The target was a toxin of the RelE/ParE family, from a type II toxin-antitoxin system of Bacteroidota, and the binder was a nanobody. Residues are numbered sequentially along each chain.

Target sequence: MSYDLILTDNFKKEAKKLLKKYASLKSELAELGELLQEDPTLGTSLGNEIFKIRLAVASKNKGKSGGMRVMYLARIINQKIYLFSIFDKSQQDSISQKEITEILKNENLL

Starting nanobody: EVQLVESGGGLVQAGGSLRLSCVASGIGAFVFRSAWYRQPPGNERDWVATISARRTYYADSVKGRFTVSRDNAKNTLYLQMNSLEPEDTATYYCWDFFNDIWGQGTLVTVSS

Computed backbone of the complex, before any changes:
């Protein structure tokens, strides 16, 4: 059964910055979207329906901690997935619970 | 800001082929999924085809005749239309899911 994919405003803002920098990201995001719509539990659960997943990005330099982190909220009962943050792991290793809460609150998902 | 411009429409005889293009300018176009719609004269806009990563979906009326594709390097969405019928006469629009925007449309006229 397929889940409905919803892009939050914060995700769009962050993704646009990264799409400008990394030519392959467009393809990798499209594939991630299809995978998550088929199985939203593919990522690592952080509790409270919040997940993180690593996204490999071919146009990124192969550093030590490559790729990107995508954050999503999976409302399984409603069959909805909300992508709410994406960031370059070479710039930022993690996202705090405070930041997650602020994003979700501003998106009216709390 | 993102803009979509369709092209490739024109007059064609029944049984002929056309290839429509939708060129995007701006960041974020054609991420996740994109689609073609058409509006026949005097009618509502109808869904034609959708493309996501590698999966494509078609309205029953165009299955086997139309093929949607994408060239990410050129930021372009395509619709190959074969075995055209007079009922395919419409203004064709591309739509971008990420930005929720439409192009201006390109007219396809299929004569019998």
């Amino acid at each position: 059964m397929s889940y409905d994919l919803i892009l939050t405003d914060n995700f769009k803002k962050e993704a646009k910055k990264l799409l400008k920098k990394y030519a392959s990201l467009k393809s990798e995001l499209a594939e991630l979207g299809e995978l998550l719509q088929e199985d939203p539990t593919l990522g690592t659960s952080l509790g409270n329906e919040i997940f993180k997943i690593r996204l490999a990005v071919a146009s990124k330099n192969k550093g030590k901690s490559g790729g990107m982190r995508v954050m999503y909220l999976a409302r399984i009962i409603n069959q909805k997935i909300y992508l709410f943050s994406i960031f370059d792991k070479s710039q930022q290793d993690s996202i705090s619970q405070k930041e997650i809460t602020e994003i979700l609150k501003n998106e009216n998902l709390l | 800001e993102v803009q979509l411009v369709e092209s490739g429409g024109g007059l064609v005889q029944a049984g002929g082929s056309l290839r429509l293009s939708c060129v995007a300018s701006g960041i974020g176009a054609f991420v996740f999924r994109s689609a073609w719609y058409r509006q026949p004269p005097g009618n509502e806009r109808d869904w034609v085809a959708t493309i996501s990563a590698r999966r494509t979906y078609y309205a029953d009326s165009v299955k086997g005749r139309f093929t949607v594709s994408r060239d990410n390097a050129k930021n372009t969405l395509y619709l190959q239309m074969n075995s055209l019928e007079p009922e395919d006469t419409a203004t064709y629009y591309c739509w971008d899911f990420f930005n929720d925007i439409w192009g201006q449309g390109t007219l396809v006229t299929v004569s019998s």

The site combined strand residues, including D4, L5 and L7, with a helical surface running from F11 to Q37. Its nonpolar side chains lay among charged ones such as K12, K16, K26 and E34.

All structures and outcomes were computed, not measured, with changes in binding reflecting how a structure prediction model rated each variant's interface. Each variant was made from, and compared with, the best design so far, called the template.

## Variant 1

With F32L, A53G and D100S, predicted binding was improved. In CDR1, F32 had packed against the target's L5, L7, F11, L29, G33 and L83, whereas L32 kept only L7. G53 in CDR2 gave up alanine's contacts with A30 and E34, and S100 in CDR3 grazed K12. The pose shifted: the binder's R33 gained a salt bridge to D4 and a hydrogen bond to the L5 backbone, while S52 switched from E34 to D4. This new grip on the strand may explain the gain, though no single mutation could be credited. All three entered the template.

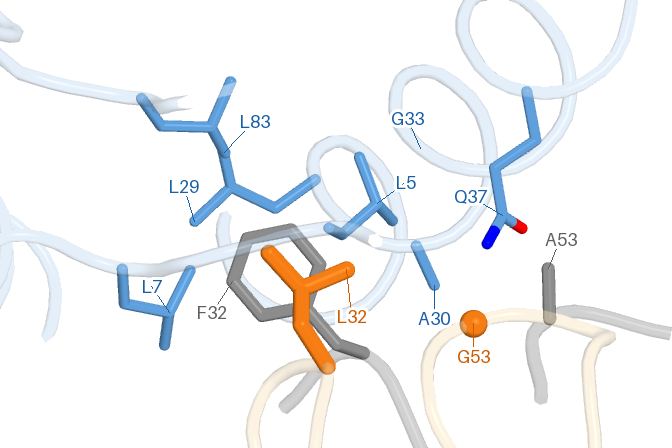
F32L and A53G near the target's L5, L7 and Q37, with old side chains gray, new ones orange and target residues blue. Dashes in these pictures mark polar contacts in a single prediction; a bond that most other predictions lack is treated as absent in the text.

## Variant 2

R55S, Y57H and F98Y made predicted binding much weaker, leaving no reliable pose. The binder's R55 had rested on S2, Y57 on D4, and F98 in CDR3 on K12, A15, K16 and L19. Tyrosine's hydroxyl may have suited that largely nonpolar patch poorly, but the CDR2 mutations could also have contributed.

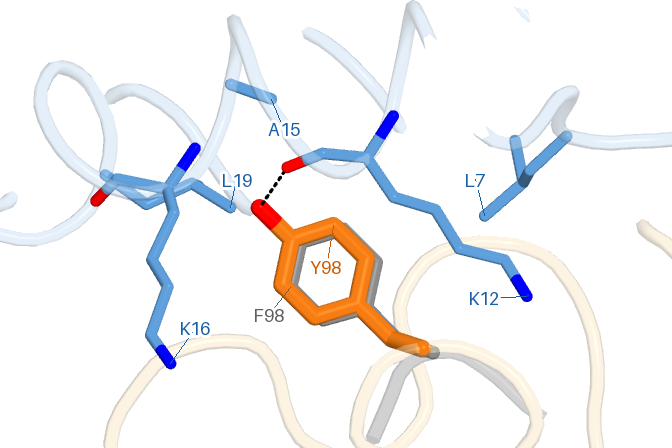
F98Y beside the target's K12, A15, K16 and L19.

## Variant 3

The combination of I27Y, R55V and F98E was predicted to bind far worse, and the model could not place it with confidence. The binder's I27 had packed on K20. Although lysines flanked position 98, glutamate probably could not replace a ring lying against their hydrocarbon stems, A15 and L19.

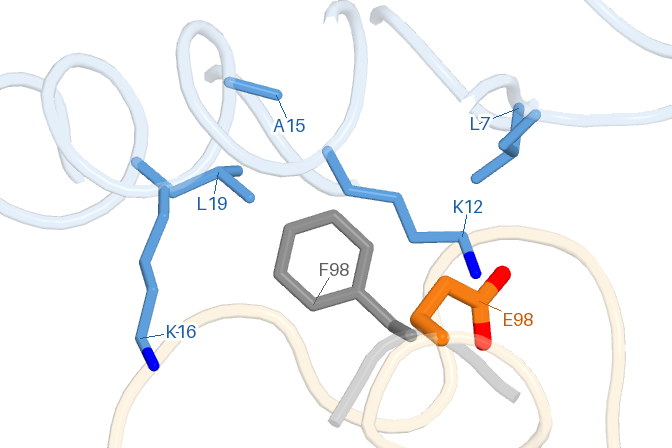
F98E among the target's K12, A15, K16 and L19.

## Variant 4

F30I, L32E and F98K sharply reduced predicted binding. No dependable pose emerged. The binder's F30 had only brushed K26, so the likelier causes were the charges replacing L32, which had packed on L7, and F98, which had lain between the target's lysines.

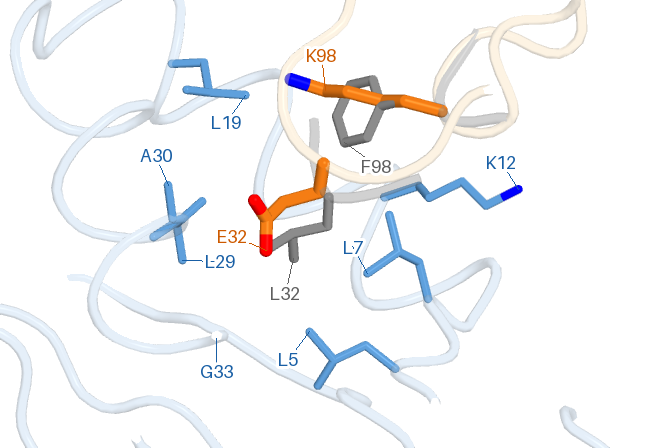
F98K and L32E laid onto the earlier pose, near the target's L5, L7, K12 and L19.

## Variant 5

For S52V alone, predicted binding was much weaker. Serine had hydrogen-bonded to the target's D4 and the L5 backbone. Valine, lacking a hydroxyl, packed on L5 instead and kept the backbone hydrogen bond to Q37. The binder's V31 also lost K26, and Y57 lost D4. In this setting, the added packing apparently did not repay those losses.

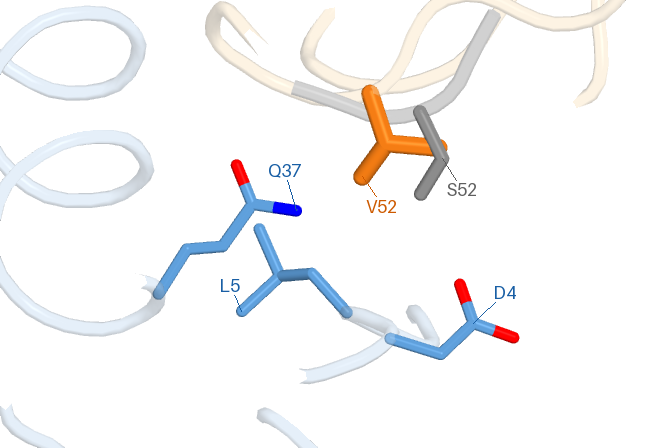
S52V next to the target's D4, L5 and Q37.

## Variant 6

S52V together with Y57N and F97N was predicted to bind better. V52 again packed on the target's L5, now joined by the binder's L32. N57 made no lasting contact where tyrosine had met D4, and N97 preserved phenylalanine's backbone hydrogen bond to K12. The binder's R54 lost its backbone bond to Q37. Since valine alone had been unfavorable, one or both asparagines evidently changed its context, although the contacts did not show how. This became the template.

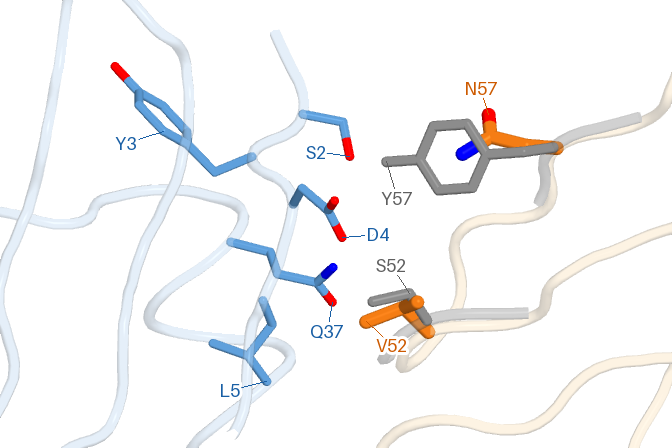
S52V and Y57N near the target's D4, L5 and Q37.

## Variant 7

I27V, G28I and G53P left predicted binding essentially unchanged. V27 lost isoleucine's hold on the target's L19 and K20, but I28 and V31 now packed on L19. P53 lay against L5 and E34, and L32 reached F11 and L29. The loss of V52's backbone bond to Q37 and R54's salt bridge to E34 may have offset this packing. The template was retained.

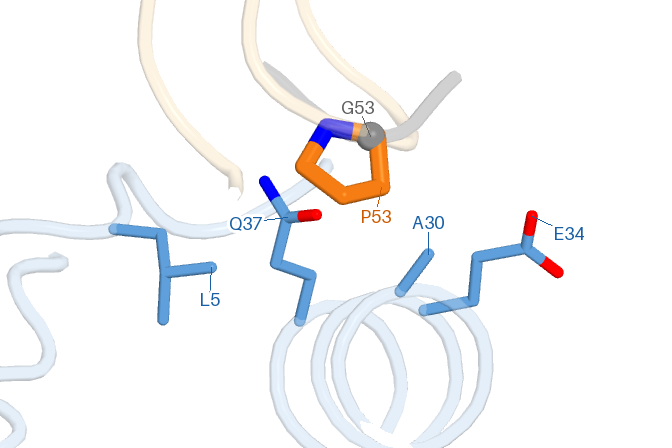
G53P beside the target's L5, A30, E34 and Q37.

## Variant 8

Predicted binding was reduced by I27K. Isoleucine had packed on the target's L19 and K20, while lysine found no stable partner, although the binder's F98 gained L7. The mutation probably cost nonpolar cover for L19 and brought a positive charge toward an already basic helix.

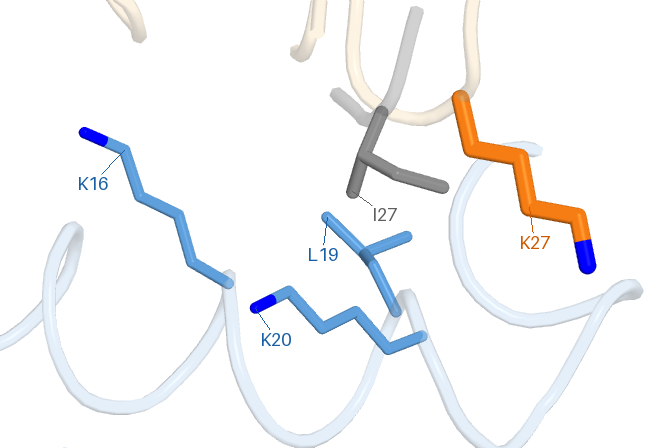
I27K near the target's K16, L19 and K20.

## Variant 9

The L32D variant was predicted to bind far worse. Aspartate still touched the target's L7 and formed a salt bridge with K12, but lost L5. The binder's R54 also gained bonds to Q37 and E38. These polar additions probably could not repay the cost of stripping water from a carboxylate beside the strand's leucines.

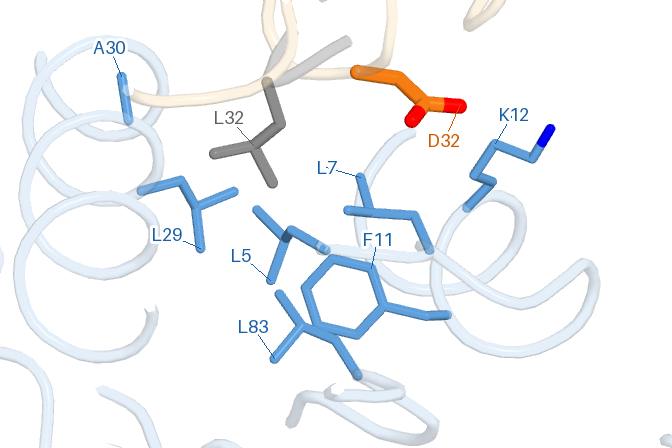
L32D among the target's L5, L7, F11 and K12.

## Variant 10

N99D in CDR3 greatly weakened predicted binding. A glancing contact with the target's K16 became a salt bridge, but the binder's L32 lost L5, and V52 exchanged its backbone bond to Q37 for packing. The new ion pair may have drawn the binder away from its better seat on the strand.

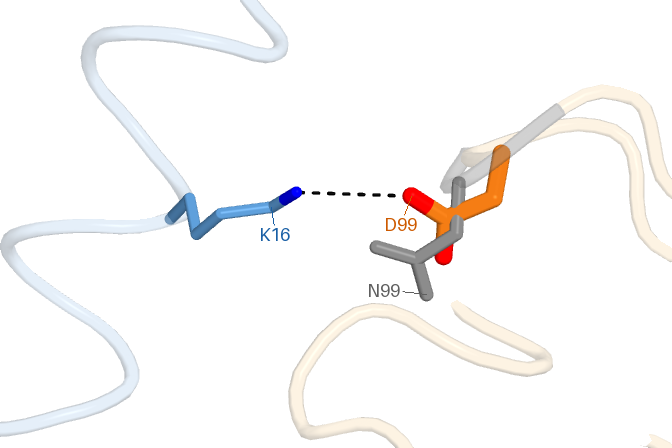
N99D beside the target's K16.

## Variant 11

With F30N, G53A and F98W, predicted binding was far weaker and the pose uncertain. The binder's F30 and G53 had made only marginal contacts, F30 with K26 and G53 with E34 and Q37. Tryptophan may have fitted F98's helical patch poorly, though its effect was not isolated.

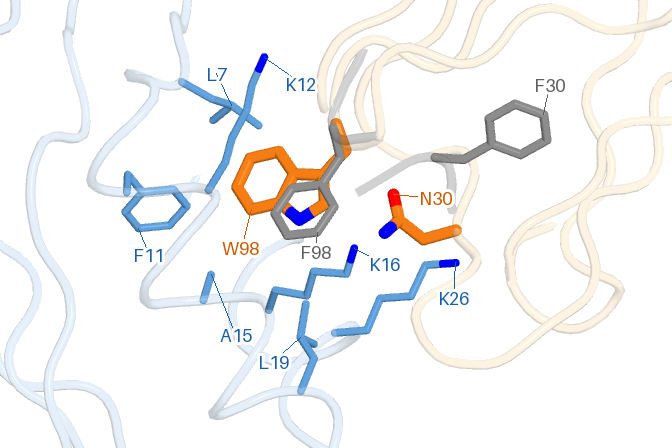
F98W and F30N laid onto the earlier pose, near the target's K12, A15, L19 and K26.

## Variant 12

A29W, R33Y and N97Q reduced predicted binding severely, with no trustworthy pose. The binder's A29 and N97 had bonded through their backbones to K26 and K12, which larger side chains might have disturbed. Tyrosine also could not reproduce R33's salt bridge with D4, a plausible cause.

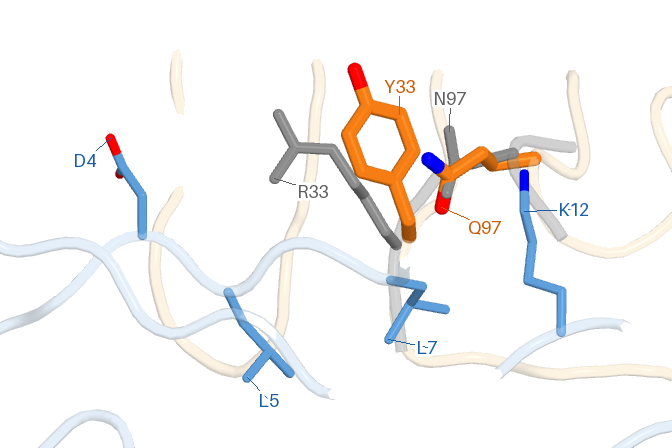
N97Q and R33Y near the target's D4, L5, L7 and K12.

## Variant 13

The model predicted far worse binding for I27L, F30L and F98S, and settled on no clear pose. The leucines were conservative replacements at binder positions that had met L19 and K20, or skimmed K26. Serine was the more drastic change, probably too small and polar to cover the helix as F98 had.

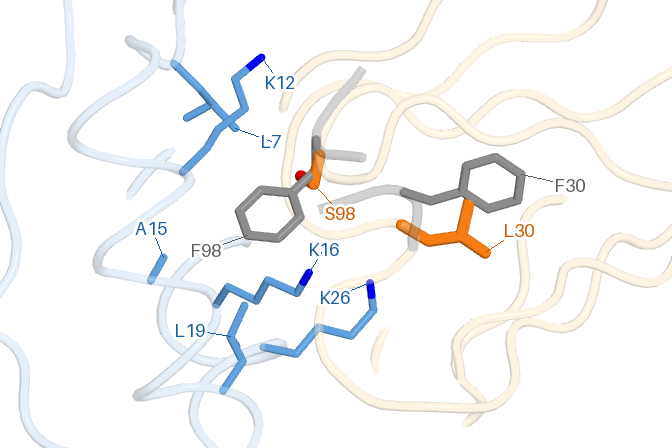
F98S and F30L near the target's K12, A15, L19 and K26.

## Variant 14

After R55Y, N99G and S100G, predicted binding was much reduced and the placement unreliable. All three binder residues had been peripheral: R55 near S2 and Q37, N99 near K16, and S100 near K12. Those contacts explained little, though consecutive glycines may have loosened CDR3 beside F98.

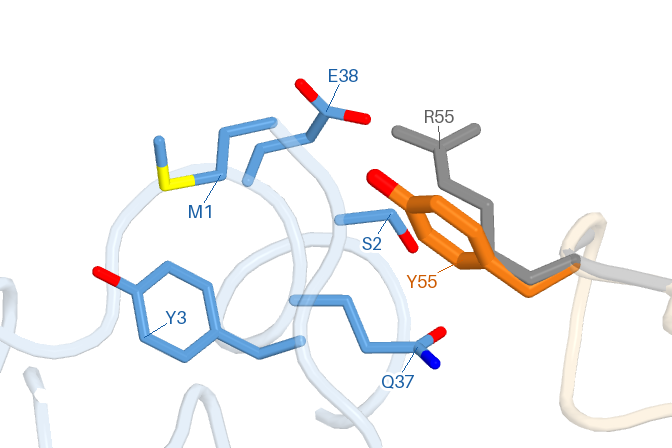
R55Y laid onto the earlier pose, near the target's S2, Y3 and Q37.

## Variant 15

F30L by itself made predicted binding stronger. Leucine, like phenylalanine, scarcely met the target's K26. Elsewhere, the binder's R55 gained a hydrogen bond to the S2 backbone and F98 added packing on L7. The benefit therefore seemed indirect, perhaps from a better-seated CDR1. F30L joined the template.

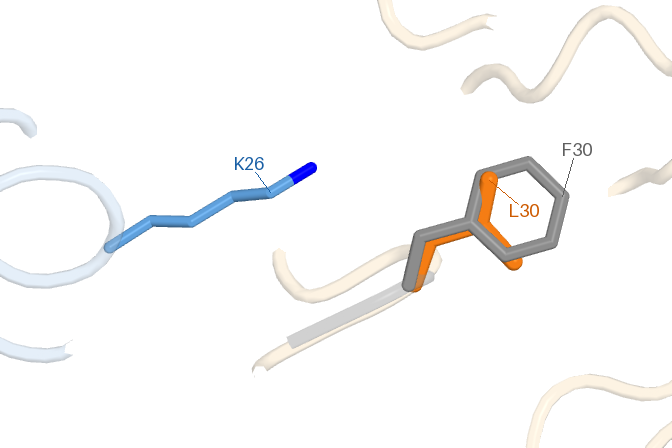
F30L near the target's K26.

## Variant 16

R54Y, R55N and N99H gave far weaker predicted binding. Y54 packed on the target's A30, E31 and E34 but lacked arginine's salt bridge to E34. N55 met Q37 instead of S2, Y3 and D4, and H99 lost touch with K16. The binder's L32 and R33 both let go of L5, and V52 lost its backbone bond to Q37. Extra helix packing apparently could not replace the hold on the strand.

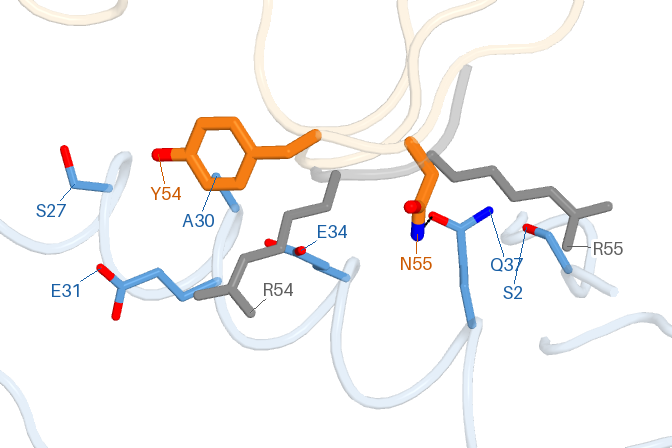
R55N and R54Y, with the old binder laid onto the new pose, near the target's S2, E31, E34 and Q37.

## Variant 17

Predicted binding fell steeply with N97V, F98I and N99G, and no convincing pose remained. The binder's N97 had bonded to K12, N99 had grazed K16, and F98 had reached from L7 to L19. Isoleucine kept the nonpolar character but perhaps lacked the ring's breadth, and its altered neighbors may have reshaped the loop.

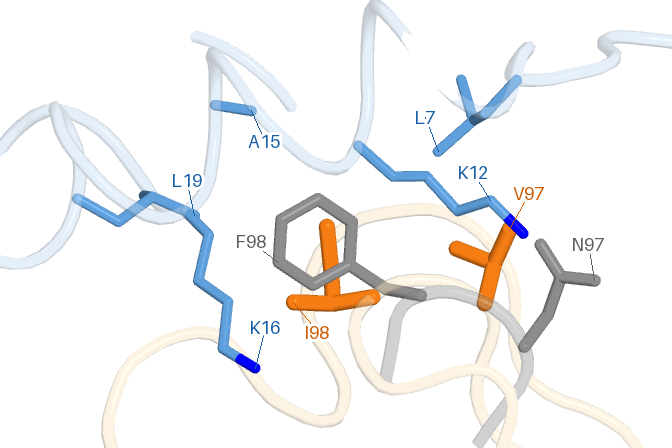
F98I and N97V beside the target's L7, K12, A15, K16 and L19.

## Variant 18

I27R, G53S and R55G were together predicted to bind far worse, without a well-defined pose. Arginine put a charge where the binder's I27 had covered L19, serine added bulk near E34 and Q37, and glycine removed the side chain that had lain along S2, Y3 and D4. Any of these could have contributed.

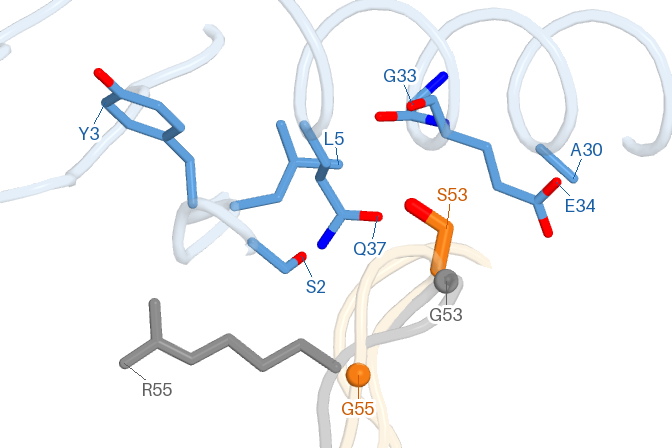
R55G and G53S laid onto the earlier pose, near the target's S2, Y3, E34 and Q37.

## What the target favored

The best design was variant 15, carrying F30L, F32L, S52V, A53G, Y57N, F97N and D100S. It had a confidently modelled interface and was predicted to bind far better than the starting nanobody.

Final sequence: EVQLVESGGGLVQAGGSLRLSCVASGIGALVLRSAWYRQPPGNERDWVATIVGRRTNYADSVKGRFTVSRDNAKNTLYLQMNSLEPEDTATYYCWDNFNSIWGQGTLVTVSS

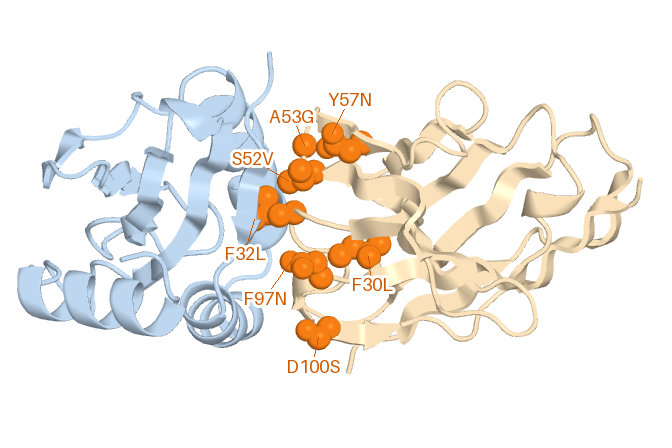
The final complex, with the target pale blue, the binder pale orange and side chains that differ from the start as orange spheres.

The predictions favored a binder that held the strand and the helices together. On the strand, nonpolar L32 and V52 covered the target's L5, with L32 also on L7, although valine was accepted only alongside N57 and N97. Arginines suited the acidic margins: R33 paired with D4, R54 paired with E34, and R55 lay along S2 to D4.

On the helices, the predictions favored phenylalanine at binder position 98, spanning K12, A15, K16 and L19. Every variant replacing it fared far worse, though always with other mutations present. They also favored a nonpolar residue at 27 or nearby to cover L19, and leucine over phenylalanine at 30. The binder's A29, V52 and N97 supplied backbone hydrogen bonds to K26, Q37 and K12.

The changes to avoid were charges at the binder's nonpolar positions 27, 32 and 98, and mutations that loosened its hold on L5. Aspartates at 32 and 99 each formed a salt bridge with a target lysine, yet both weakened predicted binding greatly.